# Changing a nanobody against a Mitsuokella LexA family protein

A cysteine, the only one in the sequence, sits where a strand runs into a loop on the target, a LexA family protein from Mitsuokella (possibly just one domain of it). The binder was a nanobody. All structures were computed, and every statement about binding came from a predicted interface score rather than a measurement.

Target: MISGKFFALRVCGHSMEPRIQEGDVVIVRRQNYVENGEIAIVLIDGEEATAKEVKESADGITLIGHNTAVYTPHFYSAQEVKNLPVQIIGRVVQSIRKF

Starting nanobody: QVQLQESGGGLVQAGGSLRLSCAASGTISDNSIMGWYRQAPGKERELVASIISGGNAYYADSVKGRFTISRDNAKNTVYLQMNSLKPEDTAVYYCAVRLFTADDGVKLPKYWGQGTQVTVSS

The two are predicted to dock like this:
Amino acid sequence: MISGKFFALRVCGHSMEPRIQEGDVVIVRRQNYVENGEIAIVLIDGEEATAKEVKESADGITLIGHNTAVYTPHFYSAQEVKNLPVQIIGRVVQSIRKF
Amino acid sequence: QVQLQESGGGLVQAGGSLRLSCAASGTISDNSIMGWYRQAPGKERELVASIISGGNAYYADSVKGRFTISRDNAKNTVYLQMNSLKPEDTAVYYCAVRLFTADDGVKLPKYWGQGTQVTVSS
């Protein structure tokens, strides 16, 4: 059982396939961090939100999609993370697909 | 198709407050970012504040601590509470809605309102 404040989002797009497919509903725990390899909702430049696996290092953050046919991993330097900004706004804890 | 209607603009003295509202009609996805942009004469339109359906908000540095964005998902309405207004806040304020995407390479359309004038006198 996951505690804390949560919200749900319907996924648009294919960059996290096959694990998360278009039309799935993801349950997101509100938090500003994730562990490496976890899937986050990330808000970029205050204008775009996306669901991606996150890999953090001392030099910045890499956003990784699971469908390499449509998404190439994108590195944001530590300065870009601060200045754009690039903000982790939640951790994806569950996906729900109705048949 | 989404239609947006702003209200709450007007003339106010420096130091005063205004509250902008934007009601969306039509179909809006649970995956939406609603926001306020502004455009002063001779300048490009700039993002002022945005809020996702889950409630997380973003603010431009120039308005942090003075402006508050909020959202009523049941009414598809976004609000901008503007306090401690300055003459440099004078602009046409536009409401906008954009859908989330899991796909950075896909540009989803952004829907715009017609704008509401905010004028801050010294």
């Amino acid at each position: 059982m996951i505690s804390g404040k949560f919200f749900a989002l319907r996924v648009c797009g294919h960059s996290m396939e096959p694990r998360i497919q278009e039309g799935d509903v993801v349950i997101v725990r509100r938090q500003n961090y994730v562990e490496n390899g976890e899937i986050a909702i990330v808000l970029i430049d205050g204008e775009e939100a996306t669901a991606k696996e996150v890999k953090e290092s001392a030099d910045g953050i890499t956003l990784i999609g699971h469908n390499t046919a449509v998404y190439t991993p994108h590195f944001y330097s530590a300065q870009e993370v601060k200045n754009l900004p690039v903000q982790i706004i939640g951790r994806v804890v569950q996906s729900i697909r109705k048949f | 198709q989404v239609q947006l209607q702003e209200s709450g603009g007007g003339l106010v003295q420096a130091g005063g407050s205004l509250r902008l509202s934007c009601a969306a009609s039509g179909t809006i996805s649970d995956n939406s970012i609603m926001g306020w942009y502004r455009q002063a004469p001779g300048k490009e339109r700039e993002l002022v504040a945005s809020i996702i359906s889950g409630g997380n908000a973003y603010y431009a540095d120039s308005v942090k601590g003075r402006f508050t964005i909020s959202r009523d998902n049941a009414k598809n309405t976004v609000y901008l509470q503007m306090n401690s207004l300055k003459p440099e806040d004078t602009a046409v304020y536009y409401c906008a809605v954009r859908l989330f995407t899991a796909d950075d390479g896909v540009k989803l359309p952004k829907y715009w309102g017609q704008g509401t004038q905010v004028t801050v006198s010294s």

Numbering runs sequentially along each chain, without an antibody scheme. Each step changed the nanobody and was compared with the parent sequence, the best design up to that point.

## Glycine 54 to isoleucine, threonine 101 to valine

This pair of changes was predicted to bind far better, and became the parent sequence. The starting design had no reliable pose. Now Ile54 in CDR2 lay against target Phe7 and Arg30, with a backbone hydrogen bond to the latter, while Val101 in CDR3 touched target Cys12. Added nonpolar surface probably helped, though neither change could be credited alone.

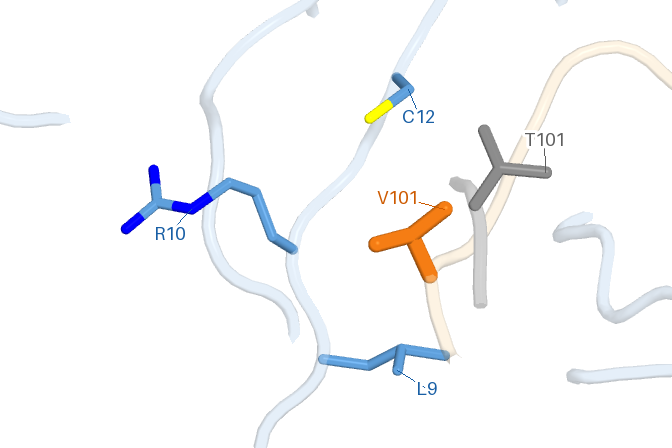
Threonine 101 to valine by target Leu9, Arg10 and Cys12, the old binder overlaid on the new pose (old side chain gray, new orange, target blue). Each close-up shows one of several predicted models, with close polar atoms joined by dashes; the text follows the consensus of the predictions, so the two can differ.

## Isoleucine 54 to phenylalanine, arginine 98 to glycine

The double change ranked far worse. Arg98 in CDR3 had hydrogen-bonded to the backbone of target Glu47 and rested on Glu48, and Ile54 had covered target Phe7 and Arg30. The variant could not be placed confidently. Either the bulkier ring or the missing arginine might have been responsible.

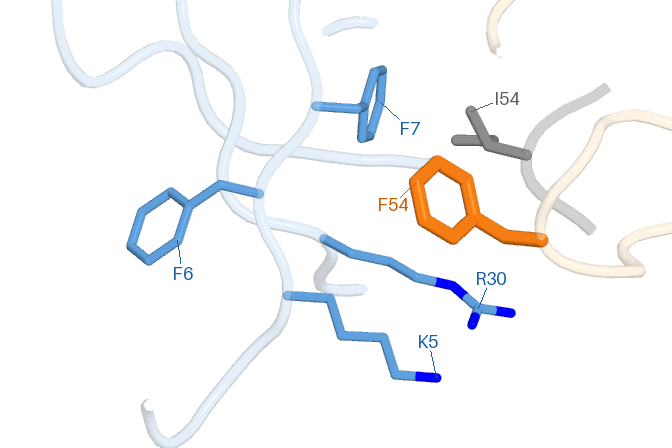
Isoleucine 54 to phenylalanine, with target Lys5, Phe6, Phe7 and Arg30.

## Aspartate 103 to threonine

Threonine here outperformed the parent sequence in silico and was carried forward. Asp103 in CDR3 had pressed close to target Glu48, a like charge. Thr103 kept the backbone hydrogen bonds to target Ala49 and Thr50 without that contact. Relief of repulsion was the likely benefit, although binder Asp104 lost a backbone bond to target Cys12.

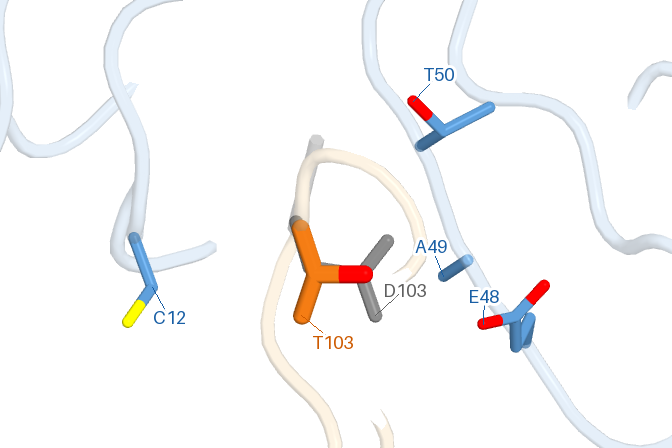
Aspartate 103 to threonine, with target Cys12, Glu48, Ala49 and Thr50.

## Alanine 102 to serine

Serine was predicted to weaken binding sharply, and left no dependable pose. Ala102 in CDR3 had nestled against target Leu9, Val11 and Thr50, pairing its backbone with Arg10 and Cys12. A hydroxyl probably suited this largely nonpolar spot poorly, since burying one means stripping away its water.

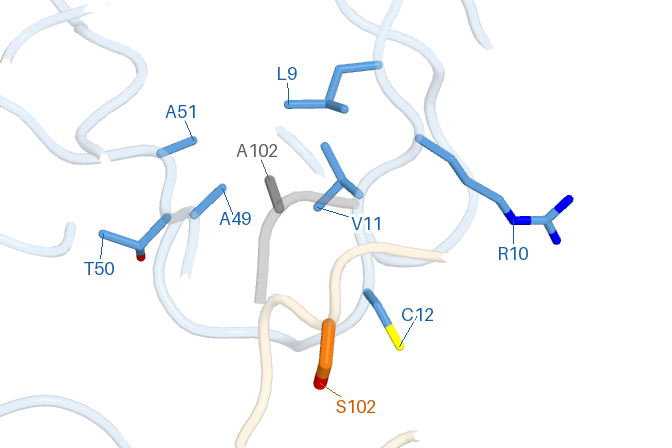
Alanine 102 to serine overlaid on the earlier pose, with target Leu9, Val11 and their neighbors.

## Aspartate 104 to threonine

This change was far inferior by the score. Asp104 in CDR3 had lain on target Gly13 and Ser15, hydrogen-bonding to His14 and Ser15. Thr104 engaged that loop more widely, from Cys12 to Met16, so the local contacts did not explain the drop. Losses elsewhere may have mattered: binder Asn31, Val101 and Ala102 let go of target Ala8, Arg10 and Thr50, respectively.

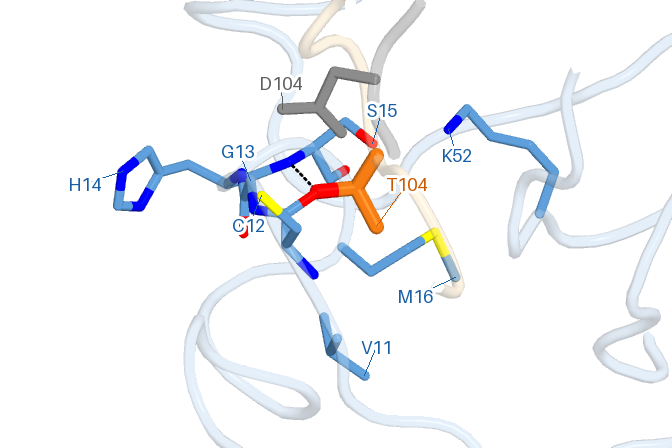
Aspartate 104 to threonine, with target residues Val11 through Met16 and Lys52.

## Alanine 57 to glutamine, leucine 99 to glutamate

Together these ranked better and gave the new parent sequence. Ala57 in CDR2 had only grazed target Gln87, whereas Gln57 made a backbone hydrogen bond to it. Leu99 in CDR3 had no consistent partner, whereas Glu99 formed a salt bridge with target Arg10. Charge pairing was a plausible benefit, but the changes were not separated.

Other contacts shifted too. Binder Gly105 and Val106 reached target Glu48 and Glu47, while binder Tyr37 and Ser50 lost hydrogen bonds and Ile54 stopped packing against target Arg30.

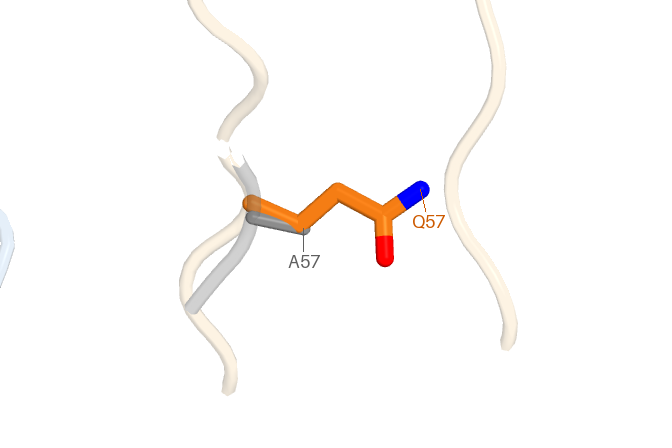
Alanine 57 to glutamine, with no target residue near enough to draw.

## Serine 50 to threonine, glycine 55 to arginine

These CDR2 changes underperformed badly in silico, with no credible pose. Ser50 had merely brushed target Gly46, and Gly55 had no lasting contact, so the old contacts explained little. Glycine's backbone freedom may have mattered to the loop.

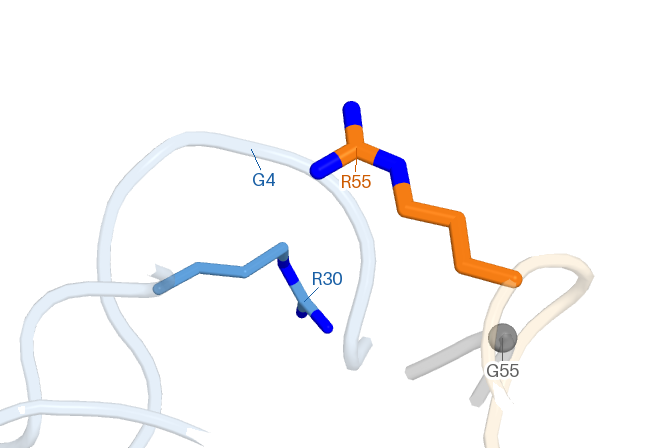
Glycine 55 to arginine, with target Gly4 and Arg30.

## Glycine 55 to aspartate, threonine 103 to glutamate

The acidic pair was predicted to bind far worse. Asp55, like the glycine, found no steady partner. Glu103 touched target Cys12 and kept the backbone pairing with Ala49, but lost threonine's other bonds to Ala49 and Thr50. Binder Ile54 also lost its bond to target Arg30. Restoring an acid at 103 may have hurt, though losing Gly55 was another possible cause.

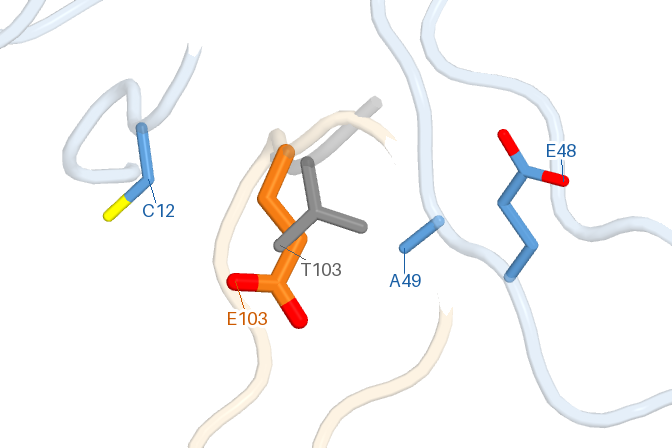
Threonine 103 to glutamate, with target Cys12, Glu48 and Ala49.

## Arginine 98 to histidine, glutamate 99 to leucine

This combination ranked far worse and had no trustworthy pose. It removed the side chains that had bonded to the backbone of target Glu47 and formed the salt bridge with target Arg10. Since earlier parent sequences had docked with Leu99, suspicion fell more on the loss of arginine.

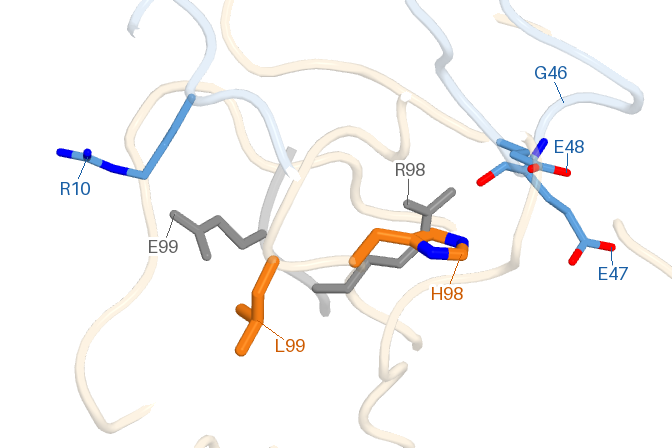
Arginine 98 to histidine and glutamate 99 to leucine, with target Arg10, Gly46, Glu47 and Glu48.

## Aspartate 104 to glutamate

The longer acid was inferior by the score. In this parent sequence Asp104 also formed a salt bridge with target Lys52. Glu104 kept it and touched target Tyr71, but lost the hydrogen bonds to His14 and Ser15 and approached the like charge of Glu48. Together with the threonine result, this suggested that both length and charge mattered.

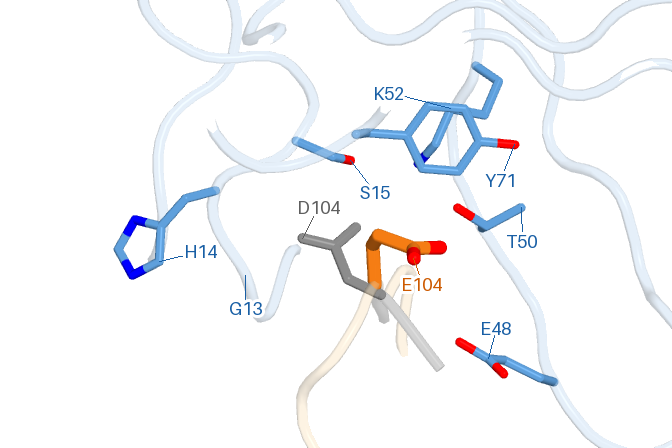
Aspartate 104 to glutamate, with target His14, Ser15, Glu48, Lys52 and Tyr71 among the residues drawn.

## Arginine 98 to leucine, lysine 107 to proline

These CDR3 changes were predicted to weaken binding greatly. Leu98 only skimmed target Gly46 and Glu47, losing arginine's hydrogen bond. Pro107, like the lysine, hardly met target Glu47. Binder Leu47, Asn56 and Tyr58 lost packing, though other residues gained some. Removing positive charge beside an acidic patch was a likely cost, and proline may also have constrained the loop.

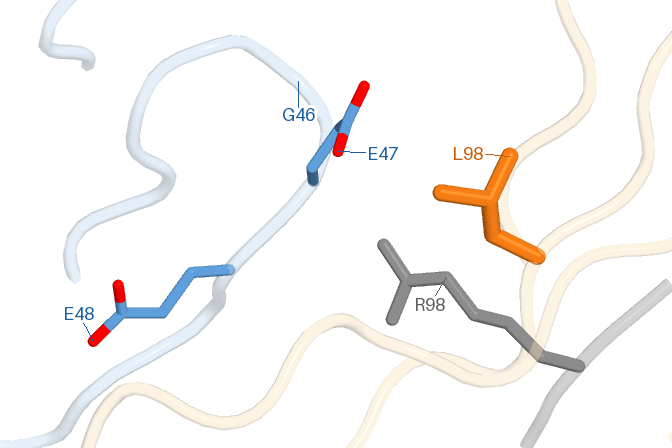
Arginine 98 to leucine, with target Gly46, Glu47 and Glu48.

## Tyrosine 58 to alanine, arginine 98 to asparagine

The two smaller residues underperformed in silico. Tyr58 in CDR2 had spanned target Asp45, Gly46 and Pro85, but Ala58 reached only Pro85. Asn98 made no stable contact, presumably being too short for the backbone of target Glu47. The cost could not be divided between them.

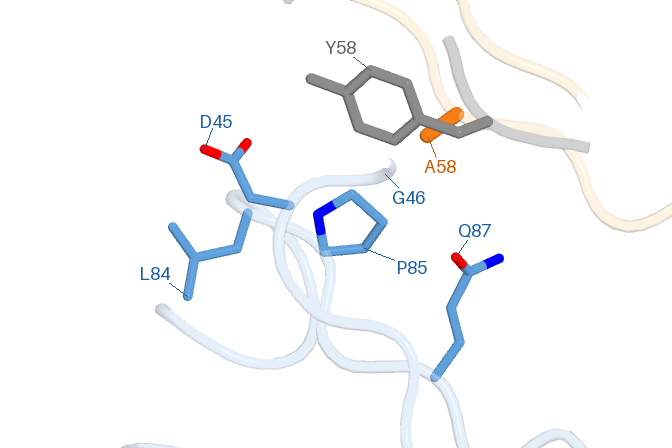
Tyrosine 58 to alanine, with target Asp45, Gly46, Leu84, Pro85 and Gln87.

## Asparagine 31 to serine

Serine at this CDR1 position ranked worse. Both residues hydrogen-bonded to the backbone of target Ala8, and binder Arg98 even gained a bond to target Gly46. The contacts left the decline unexplained.

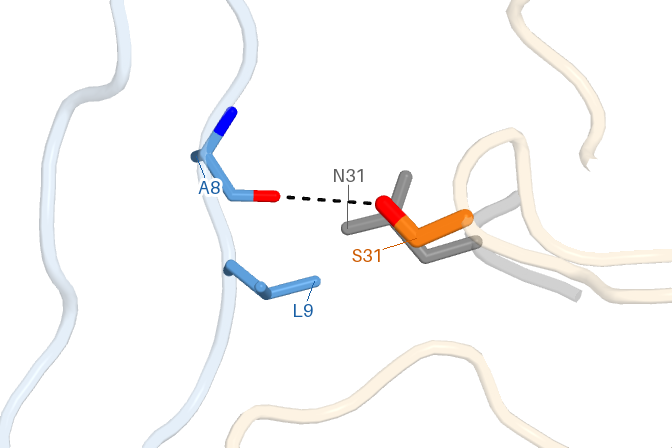
Asparagine 31 to serine, with target Ala8 and Leu9.

## Alanine 102 to aspartate

Aspartate was predicted to bind much worse. The packing against target Leu9 and Val11 and the backbone pairing with Arg10 and Cys12 vanished, replaced by a backbone bond to Thr50. Binder Phe100 also left target Phe7. As with serine, the spot appeared to disfavor a larger, polar side chain.

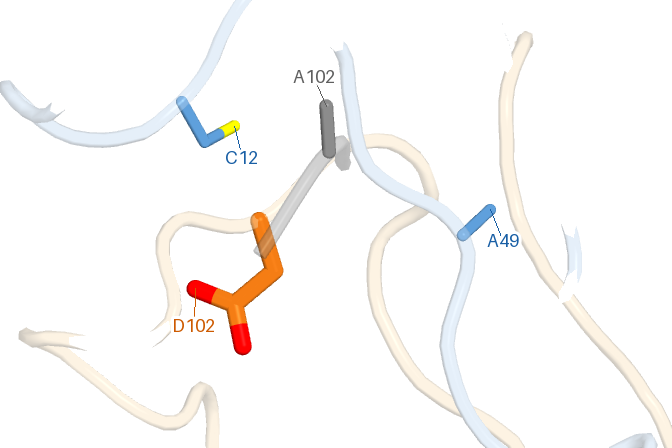
Alanine 102 to aspartate by target Cys12 and Ala49, the old binder overlaid on the new pose.

## Glycine 105 to aspartate

This CDR3 change was inferior by the score. Gly105 had made a backbone hydrogen bond to target Glu48, while Asp105 held no regular contact. Binder Phe100, Thr103 and Val106 lost contacts too, despite a new salt bridge from binder Lys110 to target Glu47. Added charge or reduced flexibility may have unsettled the loop.

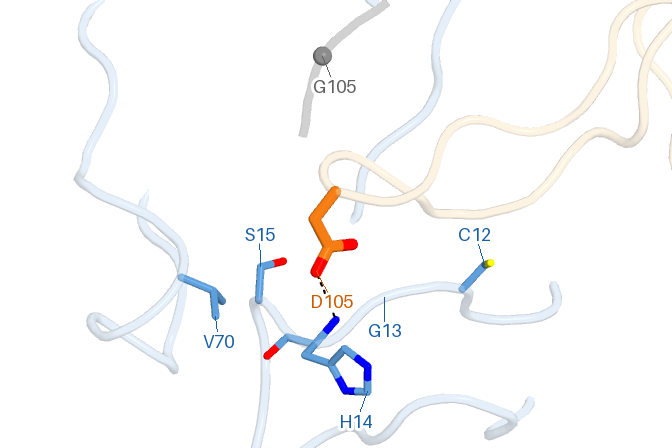
Glycine 105 to aspartate by target Cys12 through Ser15 and Val70, the old binder overlaid on the new pose.

## Valine 106 to arginine

Arginine ranked about level with the parent sequence and was not kept. Like Val106, it lay against target Glu47 from CDR3, and it added a salt bridge there. The cost of desolvating the charges may have offset their attraction.

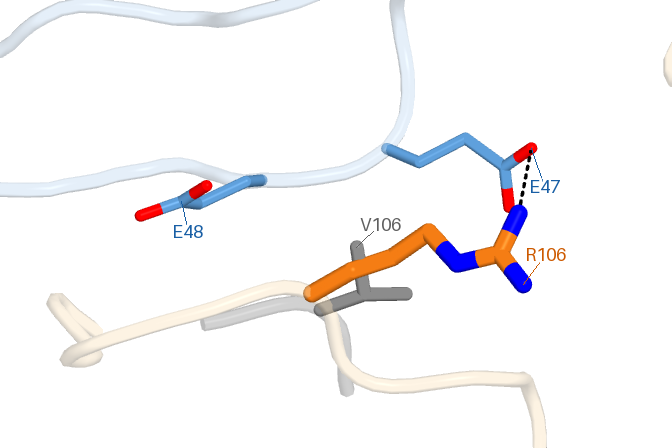
Valine 106 to arginine, with target Glu47 and Glu48.

## Isoleucine 54 to leucine

The isomer was predicted to weaken binding. Leu54 preserved both the packing against target Phe7 and the backbone bond to Arg30, but binder Ala102 lost touch with target Leu9. Different branching may have shifted the pose, though the local contacts gave no clear reason.

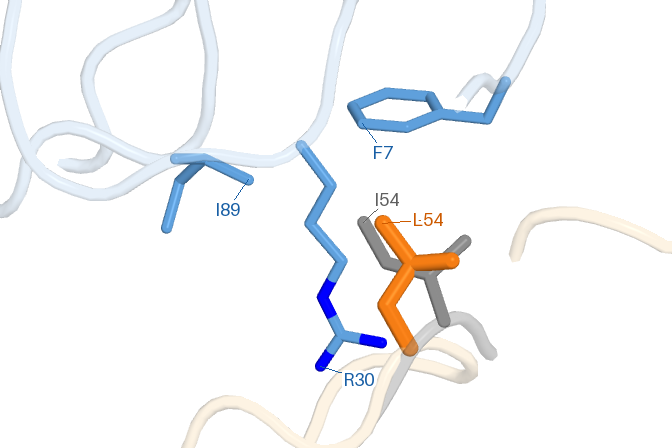
Isoleucine 54 to leucine, with target Phe7, Arg30 and Ile89.

## Isoleucine 54 to tyrosine, valine 101 to aspartate

This pair fell far behind in silico. Tyr54 lay on target Phe7 and Arg30 but lacked the backbone bond. Val101 had packed against target Arg10 and Cys12, whereas Asp101 only grazed Leu9 and Arg10 and formed no salt bridge. Binder Phe100 lost target Phe7. Either change could have spoiled the fit.

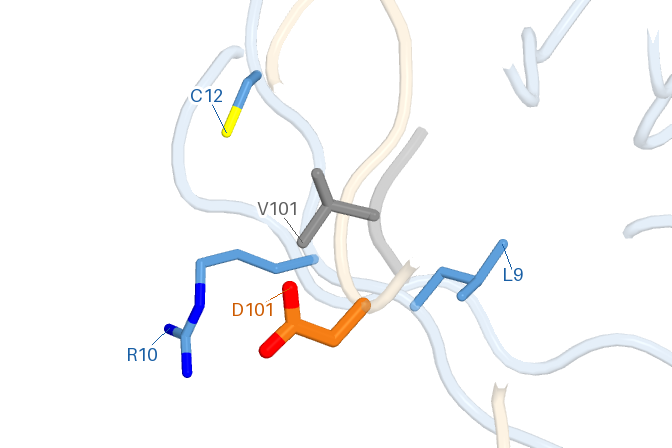
Valine 101 to aspartate, with target Leu9, Arg10 and Cys12.

## Threonine 103 to tryptophan

Tryptophan ranked far worse. Its ring spread over target Val11, Cys12, Gly13, Met16, Ile20 and Ala51, but threonine's hydrogen bonds to Ala49 disappeared. Binder Phe100, Ala102 and Val106 all lost packing. The bulk probably displaced CDR3, costing more than the added surface returned.

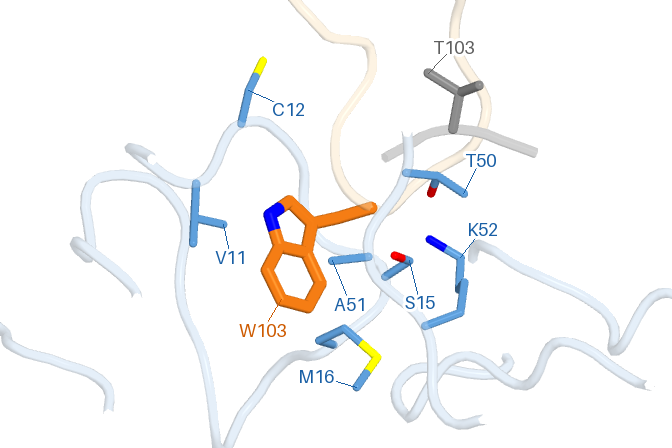
Threonine 103 to tryptophan by target Val11, Cys12, Met16 and Ala51, the old binder overlaid on the new pose.

## The resulting design

The best design overall carried Ile54, Gln57, Glu99, Val101 and Thr103. It ranked far better than the start, and its predicted interface was moderately confident.

Final nanobody: QVQLQESGGGLVQAGGSLRLSCAASGTISDNSIMGWYRQAPGKERELVASIISIGNQYYADSVKGRFTISRDNAKNTVYLQMNSLKPEDTAVYYCAVREFVATDGVKLPKYWGQGTQVTVSS

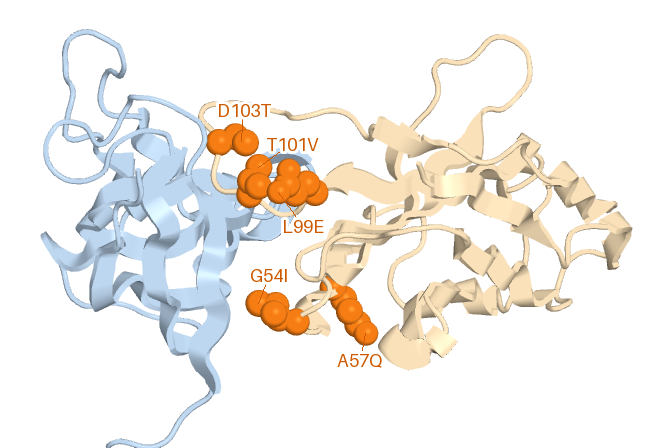
The final complex, target pale blue and binder pale orange, with side chains that differ from the start as orange spheres.

## What the predictions favored for this target

CDR3 carried most of the modelled interface, making backbone hydrogen bonds to target Arg10 and Cys12 and to Glu48 through Thr50. The predictions favored tiny, nonpolar Ala102 against target Leu9 and Val11, followed by compact, neutral Thr103, short, acidic Asp104 at target Ser15 and Lys52, and flexible Gly105. Binder Phe100, never varied, covered target Phe7, Leu9, Ala49 and Ile89.

Around this core they favored isoleucine at binder position 54 against target Phe7, and Asn31 at target Ala8. Support for binder Val101 by target Cys12, Glu99 opposite Arg10, Arg98 at Glu47, Gln57 at Gln87 and Tyr58 over Pro85 came only from paired changes, so it was less certain.

The changes to avoid, by these predictions, were polar side chains at binder position 102, acids or bulk at 103, and an acid at 105. Every variant lacking binder Arg98 or Gly55 also ranked worse. Extra contacts were no guarantee of better predicted binding, especially when they came at the expense of CDR3's existing fit.